# Fitting a minibinder to a partly greasy, partly charged surface

The target is a co-chaperone DjlA N-terminal domain-containing protein from a Deltaproteobacteria bacterium. Its mostly helical site sets alanine, valine and leucine beside polar and charged side chains. A binder must cover the nonpolar surface while compensating any polar group that it strips of water. All structures and outcomes here are computed predictions, with no experimental check.

Target sequence: MRDARRIYELMVLTAWADGKVQAEEALAVHRIVAADPAFAQVGNKSEISRAIQKRISEKGLDASLREAASAIVEADRELAFRCCARVLSADGDLAVEDAQVLDALQELFGLSGEAVQRLMRDRNR

Starting minibinder, 66 residues: SYRARYEALKEAAEKAGLDKNEKVQTLLSAIEELLDENEEIEDEEDEKILVGMMRMLNKQLVAAAQ

Predicted complex (target, then binder):
Amino acid sequence: MRDARRIYELMVLTAWADGKVQAEEALAVHRIVAADPAFAQVGNKSEISRAIQKRISEKGLDASLREAASAIVEADRELAFRCCARVLSADGDLAVEDAQVLDALQELFGLSGEAVQRLMRDRNR
Amino acid sequence: SYRARYEALKEAAEKAGLDKNEKVQTLLSAIEELLDENEEIEDEEDEKILVGMMRMLNKQLVAAAQ
């Protein structure tokens, strides 16, 4: 993991996929962050989340998602995708909006269908 | 205060023997982090997340009592 903050920002953005953050998705983000020491250096997470909310309110979710995804270095793309898939499936279901976010990330990251299938299968690993 | 509500929920979870339950541990940790990062919860979305996590924790306590 080269840049944990950029992955954290992307996870928070994907949690906003339906226009609001649910406690279940916030808890999933917390679980991922708590399990990996690389995220300990991210800084004040509440401040980062509020900055992301402001960014979405100013330019919209789609533009914010594209910007955040472009900040993910290639070496981190598969990990970032897997983390976002885990957050979006936190309540056991993938809504249409969640699937649309993952489709957008697949395109932005240049991931093959085979890679996405593997990453979805392994998202809780 | 939200801190006082958190402490009451934590104590209730410990008395119910839920302090080692993974979901309860994760909820307590997430709530504590949010409270530690913010002296006061002023942001509306932070407050919604906090209240939602407290409701999830309370649901665990109610289920254990049944």
């Amino acid at each position: 993991m080269r840049d944990a903050r950029r992955i954290y920002e992307l996870m928070v953005l994907t949690a906003w996929a339906d226009g609001k953050v649910q406690a279940e998705e916030a808890l999933a983000v917390h679980r991922i962050v708590a399990a990996d020491p690389a995220f300990a250096q991210v800084g004040n997470k509440s401040e980062i989340s509020r900055a992301i909310q402001k960014r979405i309110s100013e330019k919209g979710l789609d533009a914010s998602l594209r910007e955040a995804a472009s900040a993910i270095v290639e070496a981190d793309r598969e990990l970032a995708f897997r983390c976002c898939a885990r957050v979006l499936s936190a309540d056991g279901d993938l809504a249409v909006e969640d699937a649309q976010v993952l489709d957008a990330l697949q395109e932005l990251f240049g991931l093959s269908g085979e890679a996405v299938q593997r990453l979805m299968r392994d998202r809780n690993r | 205060s939200y801190r006082a509500r958190y402490e009451a929920l934590k104590e209730a979870a410990e008395k119910a023997g839920l302090d080692k339950n993974e979901k309860v541990q994760t909820l307590l940790s997430a709530i504590e982090e949010l409270l530690d990062e913010n002296e006061e919860i002023e942001d509306e979305e932070d407050e919604k997340i906090l209240v939602g996590m407290m409701r999830m924790l309370n649901k665990q306590l109610v289920a254990a009592a049944q």

The binder meets the site with its second and third helices and the loop between them. Each candidate is made from, and compared with, the best design so far, called the template.

## 1. I49M

Binder Ile49, in helix 3, rests against target Val21 and Ala26. I49M is predicted to make a far looser binder, so the template stays. Methionine keeps the Ala26 contact but loses Val21, suggesting that branched isoleucine fills this nonpolar patch better than a flexible, unbranched chain.

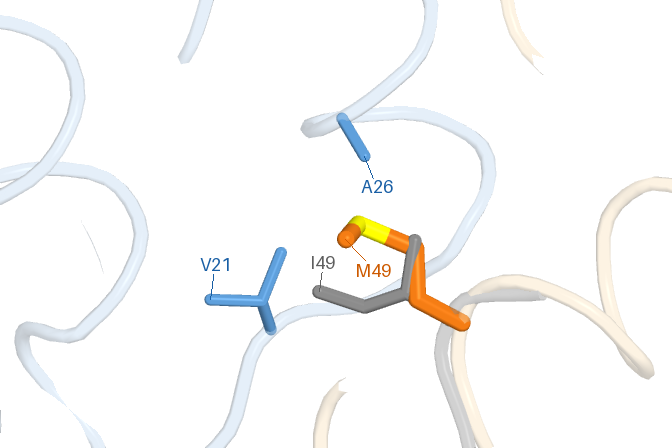
I49M near target Val21 and Ala26, with the old side chain gray, the new one orange and target residues blue. Throughout, dashed lines are the polar contacts of just the one model drawn; some don't hold up in repeat predictions, and the text doesn't count them.

## 2. E45N

Binder Glu45, in helix 3, lies against target Trp16 and Gln53. When E45N is introduced, predicted binding improves, and this candidate becomes the template. Asparagine keeps both contacts and adds a hydrogen bond to Gln53. The shorter, neutral amide probably pairs better with that glutamine.

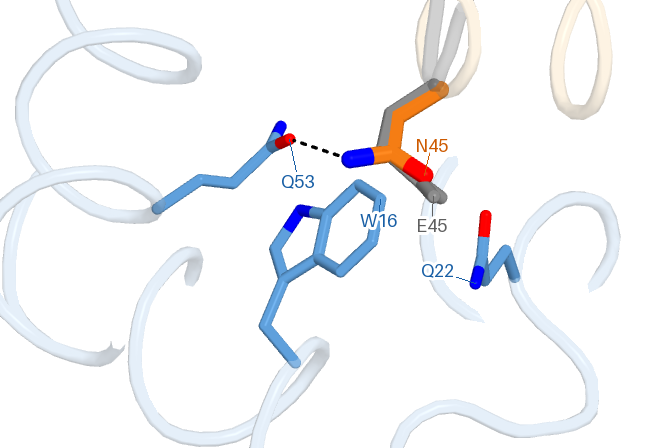
E45N with target Trp16, Gln22 and Gln53.

## 3. K23R

Binder Lys23, in helix 2, has no lasting contact with the target. K23R seems binding-neutral in the prediction and is not kept. Arginine forms a salt bridge with target Glu24, but the pairing may only repay the cost of shedding water and fixing a flexible side chain.

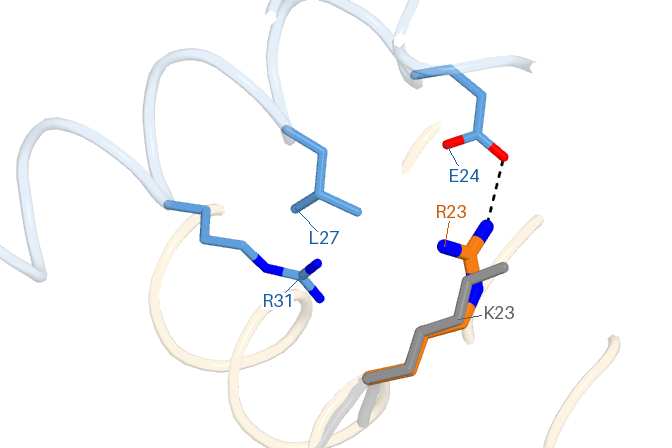
K23R with target Glu24, Leu27 and Arg31.

## 4. N38I

Binder Asn38, in the loop, hydrogen-bonds to target Ser46 and Arg50. Variant N38I shows a large loss in predicted affinity and is dropped. It cannot be placed reliably on the target, so its contacts are unknown. An isoleucine side chain can make neither hydrogen bond, which plausibly contributes.

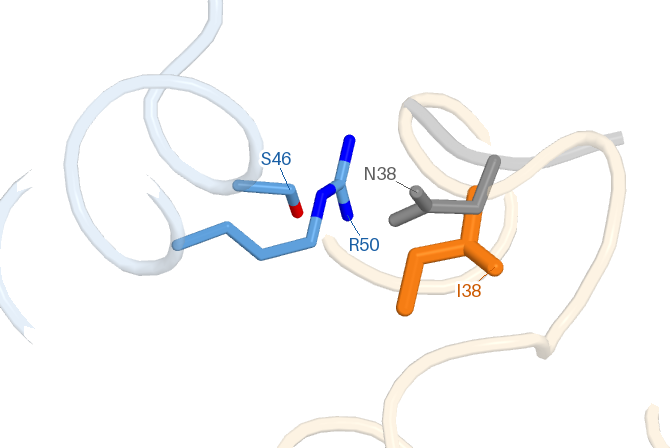
N38I laid onto the template's pose, with target Ser46 and Arg50.

## 5. S29A and N45E

Binder Ser29, in helix 2, hydrogen-bonds to target His30, while binder Asn45 touches target Trp16 and bonds to Gln53. Computed binding for S29A with N45E is much weaker, and neither is kept.

Both hydrogen bonds vanish, Ala29 only grazes the histidine, and binder Glu33 stops leaning on it. Since N45E undoes an earlier gain, the loss cannot be assigned to S29A alone.

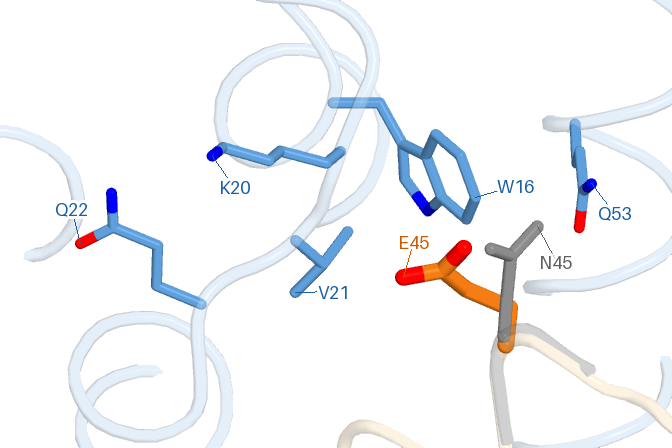
N45E with target Trp16, Lys20, Val21, Gln22 and Gln53.

## 6. G52N

Binder Gly52, in helix 3, just brushes target Ala23. Following G52N, the modelled complex shows severely impaired binding, so glycine stays. Asparagine makes no better contact, and binder Met56 loses its hold on Ala23. A polar side chain here may keep the helix from settling against the target.

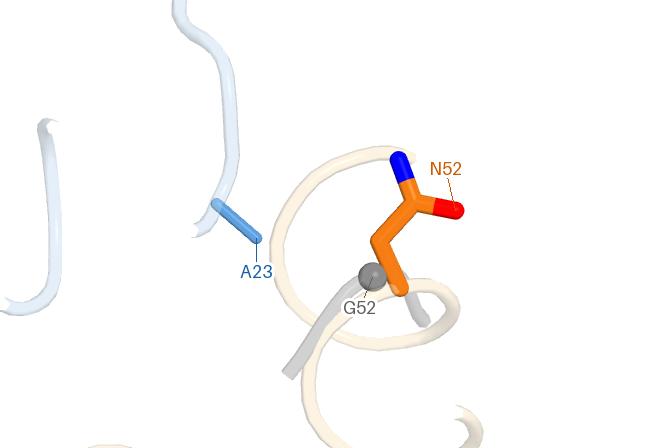
G52N beside target Ala23.

## 7. N38W

This mutation again replaces binder Asn38, the partner of target Ser46 and Arg50. N38W is expected to loosen binding, and the template is unchanged.

Tryptophan finds no stable partner. Binder Glu37 loses its contact with target Asn44 and its bond to the Lys45 backbone, and binder Glu33 no longer rests on target His30. Binder Met53 gains contacts with target Ala26 and Leu27, apparently too little to offset the disturbed polar network.

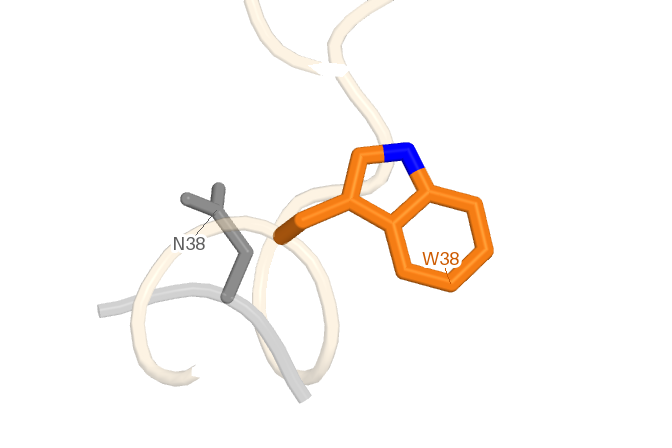
N38W with the old binder laid onto the new pose and no target residue close enough to draw.

## 8. D43T

Binder Asp43, in the loop, sits against target Arg50. With D43T introduced, predicted binding declines, so aspartate stays. Threonine scarcely reaches the arginine, although binder Glu37 gains a backbone hydrogen bond to target Asn44. Losing both contact and negative charge beside Arg50 is the likely cost.

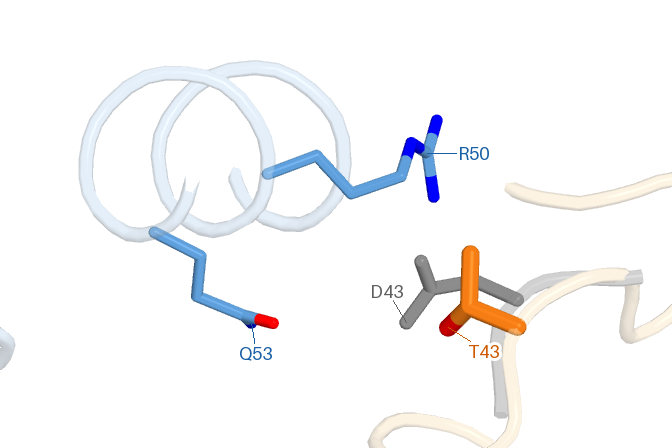
D43T with target Arg50 and Gln53.

## 9. S29H

Binder Ser29, which hydrogen-bonds to target His30, now changes alone. S29H seems to hurt predicted binding badly and is discarded. The new histidine hardly meets His30, the hydrogen bond disappears, and binder Glu33 again loses its packing there. Together with the alanine candidate, this suggests that a small hydroxyl offers the reach and geometry that His30 needs.

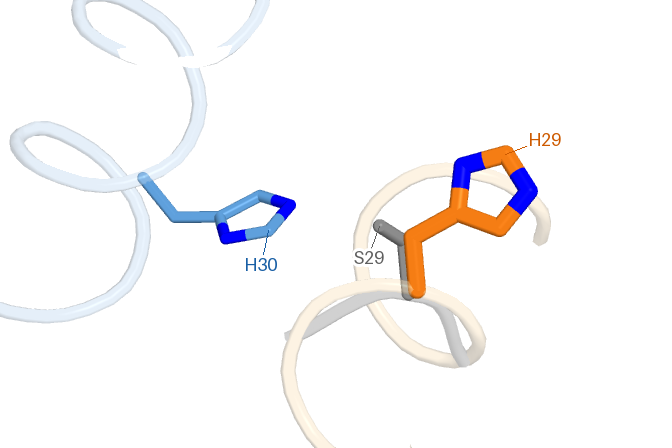
S29H beside target His30.

## 10. L27N and G52D

Binder Leu27, in helix 2, contacts the target's own Leu27, and binder Gly52 skims target Ala23. The variant with L27N and G52D suffers a large loss in computed affinity and is set aside.

No dependable pose emerges to explain this. Removing a hydrophobic contact could be responsible, as could placing a charge where asparagine already fares poorly, but the two cannot be separated.

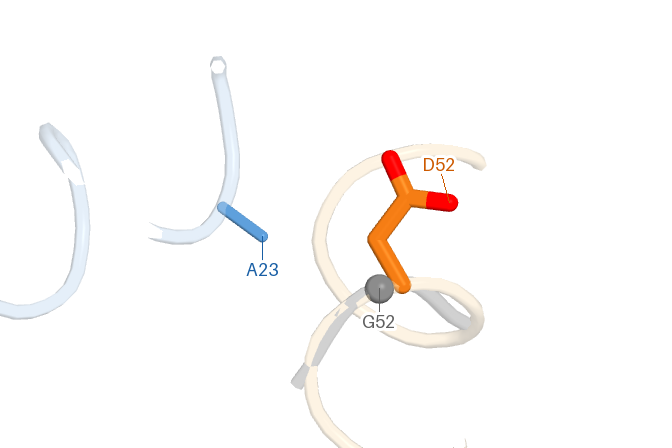
G52D laid onto the template's pose, beside target Ala23.

## 11. M53Y

Binder Met53, in helix 3, makes only glancing contact with target Ala23 and Leu27. Computed binding for M53Y is tighter, and tyrosine joins Asn45 in the template.

Tyr53 nestles against target Ala23, Ala26 and Leu27 and hydrogen-bonds to the Ala26 backbone. It probably suits this spot because the broad ring covers nonpolar surface while the hydroxyl finds a polar partner in the main chain.

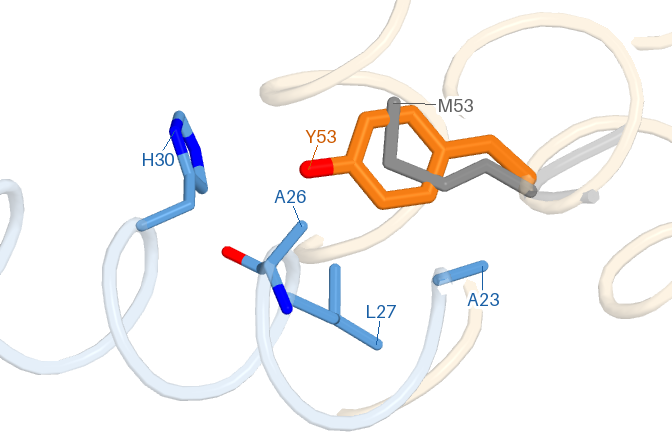
M53Y with target Ala23, Ala26, Leu27 and His30.

## 12. E39P

Binder Glu39, in the loop, has no persistent target contact. Following E39P, the complex shows impaired predicted binding, and glutamate is retained. Proline has no steady contact either, so contacts do not explain the result. Its rigid ring might distort the loop next to binder Asn38.

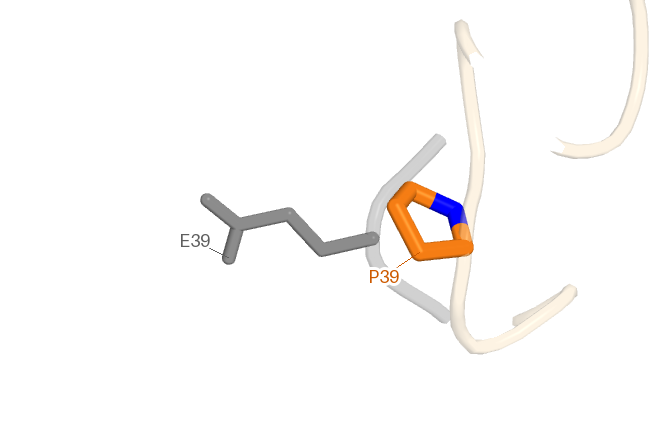
E39P, with no target residue near enough to draw.

## 13. T26A and D46L

Binder Thr26, in helix 2, lies against target Leu27 and Arg31, and binder Asp46, in helix 3, forms a salt bridge with target Arg50. T26A with D46L is predicted to make a tighter binder, and both enter the template.

Ala26 keeps only the Arg31 contact, while Leu46 lies against target Ser46 and Arg50. Binder Lys23 now reaches target Leu27, and binder Glu33 stops packing against target His30. Leucine may gain more by covering the arginine's hydrocarbon stem than the salt bridge provides, or alanine may ease the fit of helix 2. Neither mutation is tested alone.

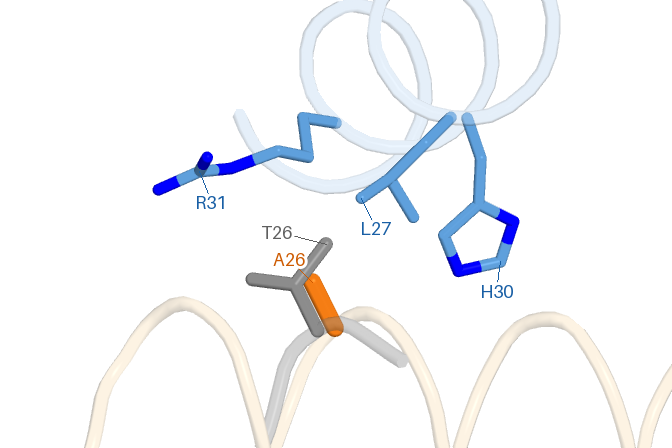
T26A with target Leu27, His30 and Arg31.

## 14. E37Q

Binder Glu37, in helix 2, contacts target Asn44, Lys45 and Ser46, hydrogen-bonding to the backbone of the last two and to the serine side chain. When E37Q is introduced, modelled binding declines, so glutamate stays.

Glutamine keeps only the bonds to Ser46, and new helix 3 contacts with target Trp16 and Val21 do not compensate. A carboxylate accepts hydrogen bonds at both oxygens, which likely suits this cluster of donors better than an amide.

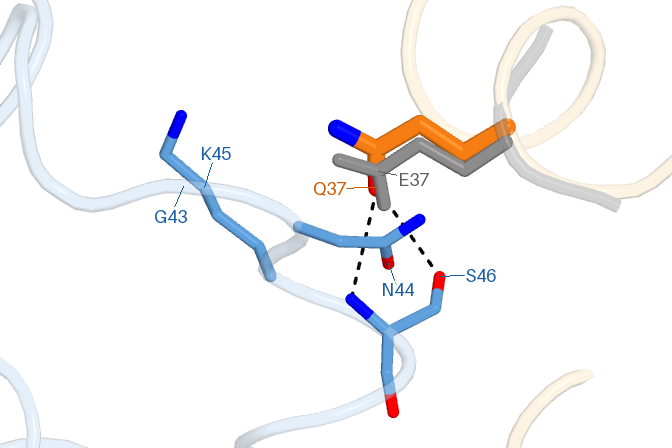
E37Q with target Gly43, Asn44, Lys45 and Ser46.

## 15. N38S

Binder Asn38 still bridges target Ser46 and Arg50. N38S appears to hurt binding in the prediction and is not adopted. Serine holds neither partner, and binder Glu37 loses target Asn44, though binder Asn45 regains target Trp16. With isoleucine and tryptophan also faring worse, the position seems to need both asparagine's reach and its hydrogen-bonding pattern.

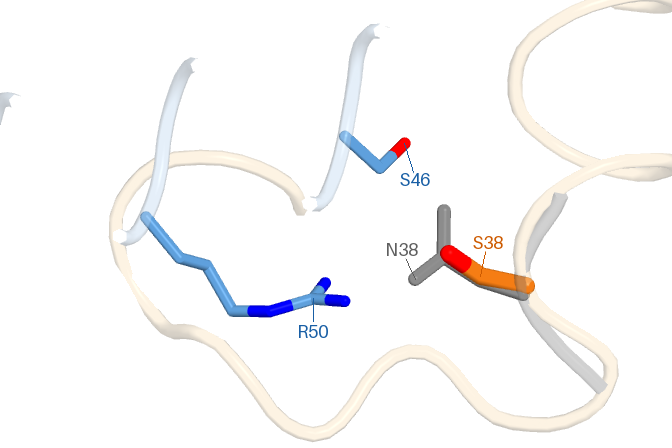
N38S with target Ser46 and Arg50.

## 16. E33A

In this template, binder Glu33, in helix 2, forms a salt bridge with target Lys45. Variant E33A loses predicted affinity and is rejected. Alanine merely brushes target His30, while binder Lys23 trades target Leu27 for a salt bridge with Glu24. The missing charge pair with Lys45 is the simplest explanation.

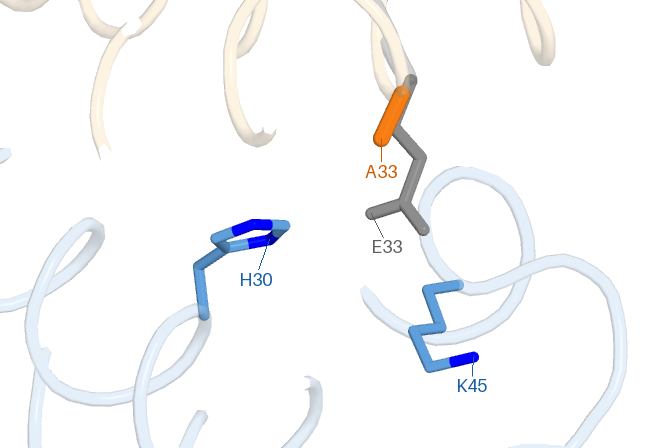
E33A with target His30 and Lys45.

## 17. K23R

Binder Lys23 now rests on target Leu27, giving this mutation a new setting. Computed binding for K23R is essentially unaltered, so lysine stays. Arginine again pairs with target Glu24, this time giving up the leucine contact in what looks like an even exchange.

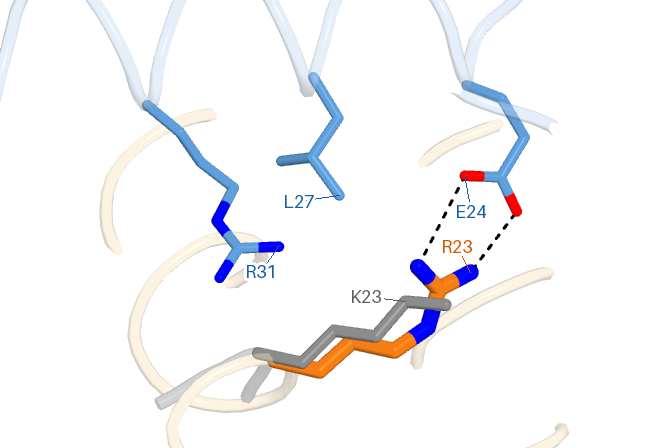
K23R with target Glu24, Leu27 and Arg31.

## What this target wants

The best design is candidate 13, which carries T26A, E45N, D46L and M53Y. Its interface is confidently modelled, and it is predicted to bind far better than the starting design.

Final sequence: SYRARYEALKEAAEKAGLDKNEKVQALLSAIEELLDENEEIEDENLEKILVGYMRMLNKQLVAAAQ

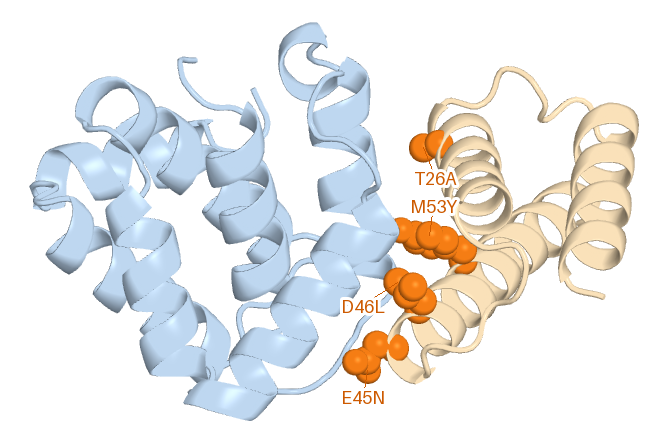
The final complex, with the target pale blue, the binder pale orange and side chains that differ from the start as orange spheres.

On the target's nonpolar patch of Val21, Ala23, Ala26 and Leu27, the predictions favor close-fitting binder side chains: branched Ile49 and aromatic Tyr53, whose hydroxyl reaches the target backbone. Glycine is preferred to asparagine at binder position 52. Binder Leu27 and Met56 also cover this patch, though neither is varied alone.

On the polar side, they favor precisely matched partners. Binder Ser29 offers a small hydroxyl to target His30, and binder Glu33 a negative charge to target Lys45. The carboxylate of binder Glu37 engages target Asn44 through Ser46, and binder Asp43 sits by target Arg50. Short amides suit binder position 38, facing target Ser46 and Arg50, and position 45, facing target Gln53. Binder Ala26 and Leu46 are favored as a pair.

The predictions argue against resizing the side chains at binder positions 29 and 38, neutralizing the acids at 33, 37 and 43, or putting proline at 39. They also give no automatic reward for a salt bridge: adding one to target Glu24 changes little, and the best design gives one up at target Arg50.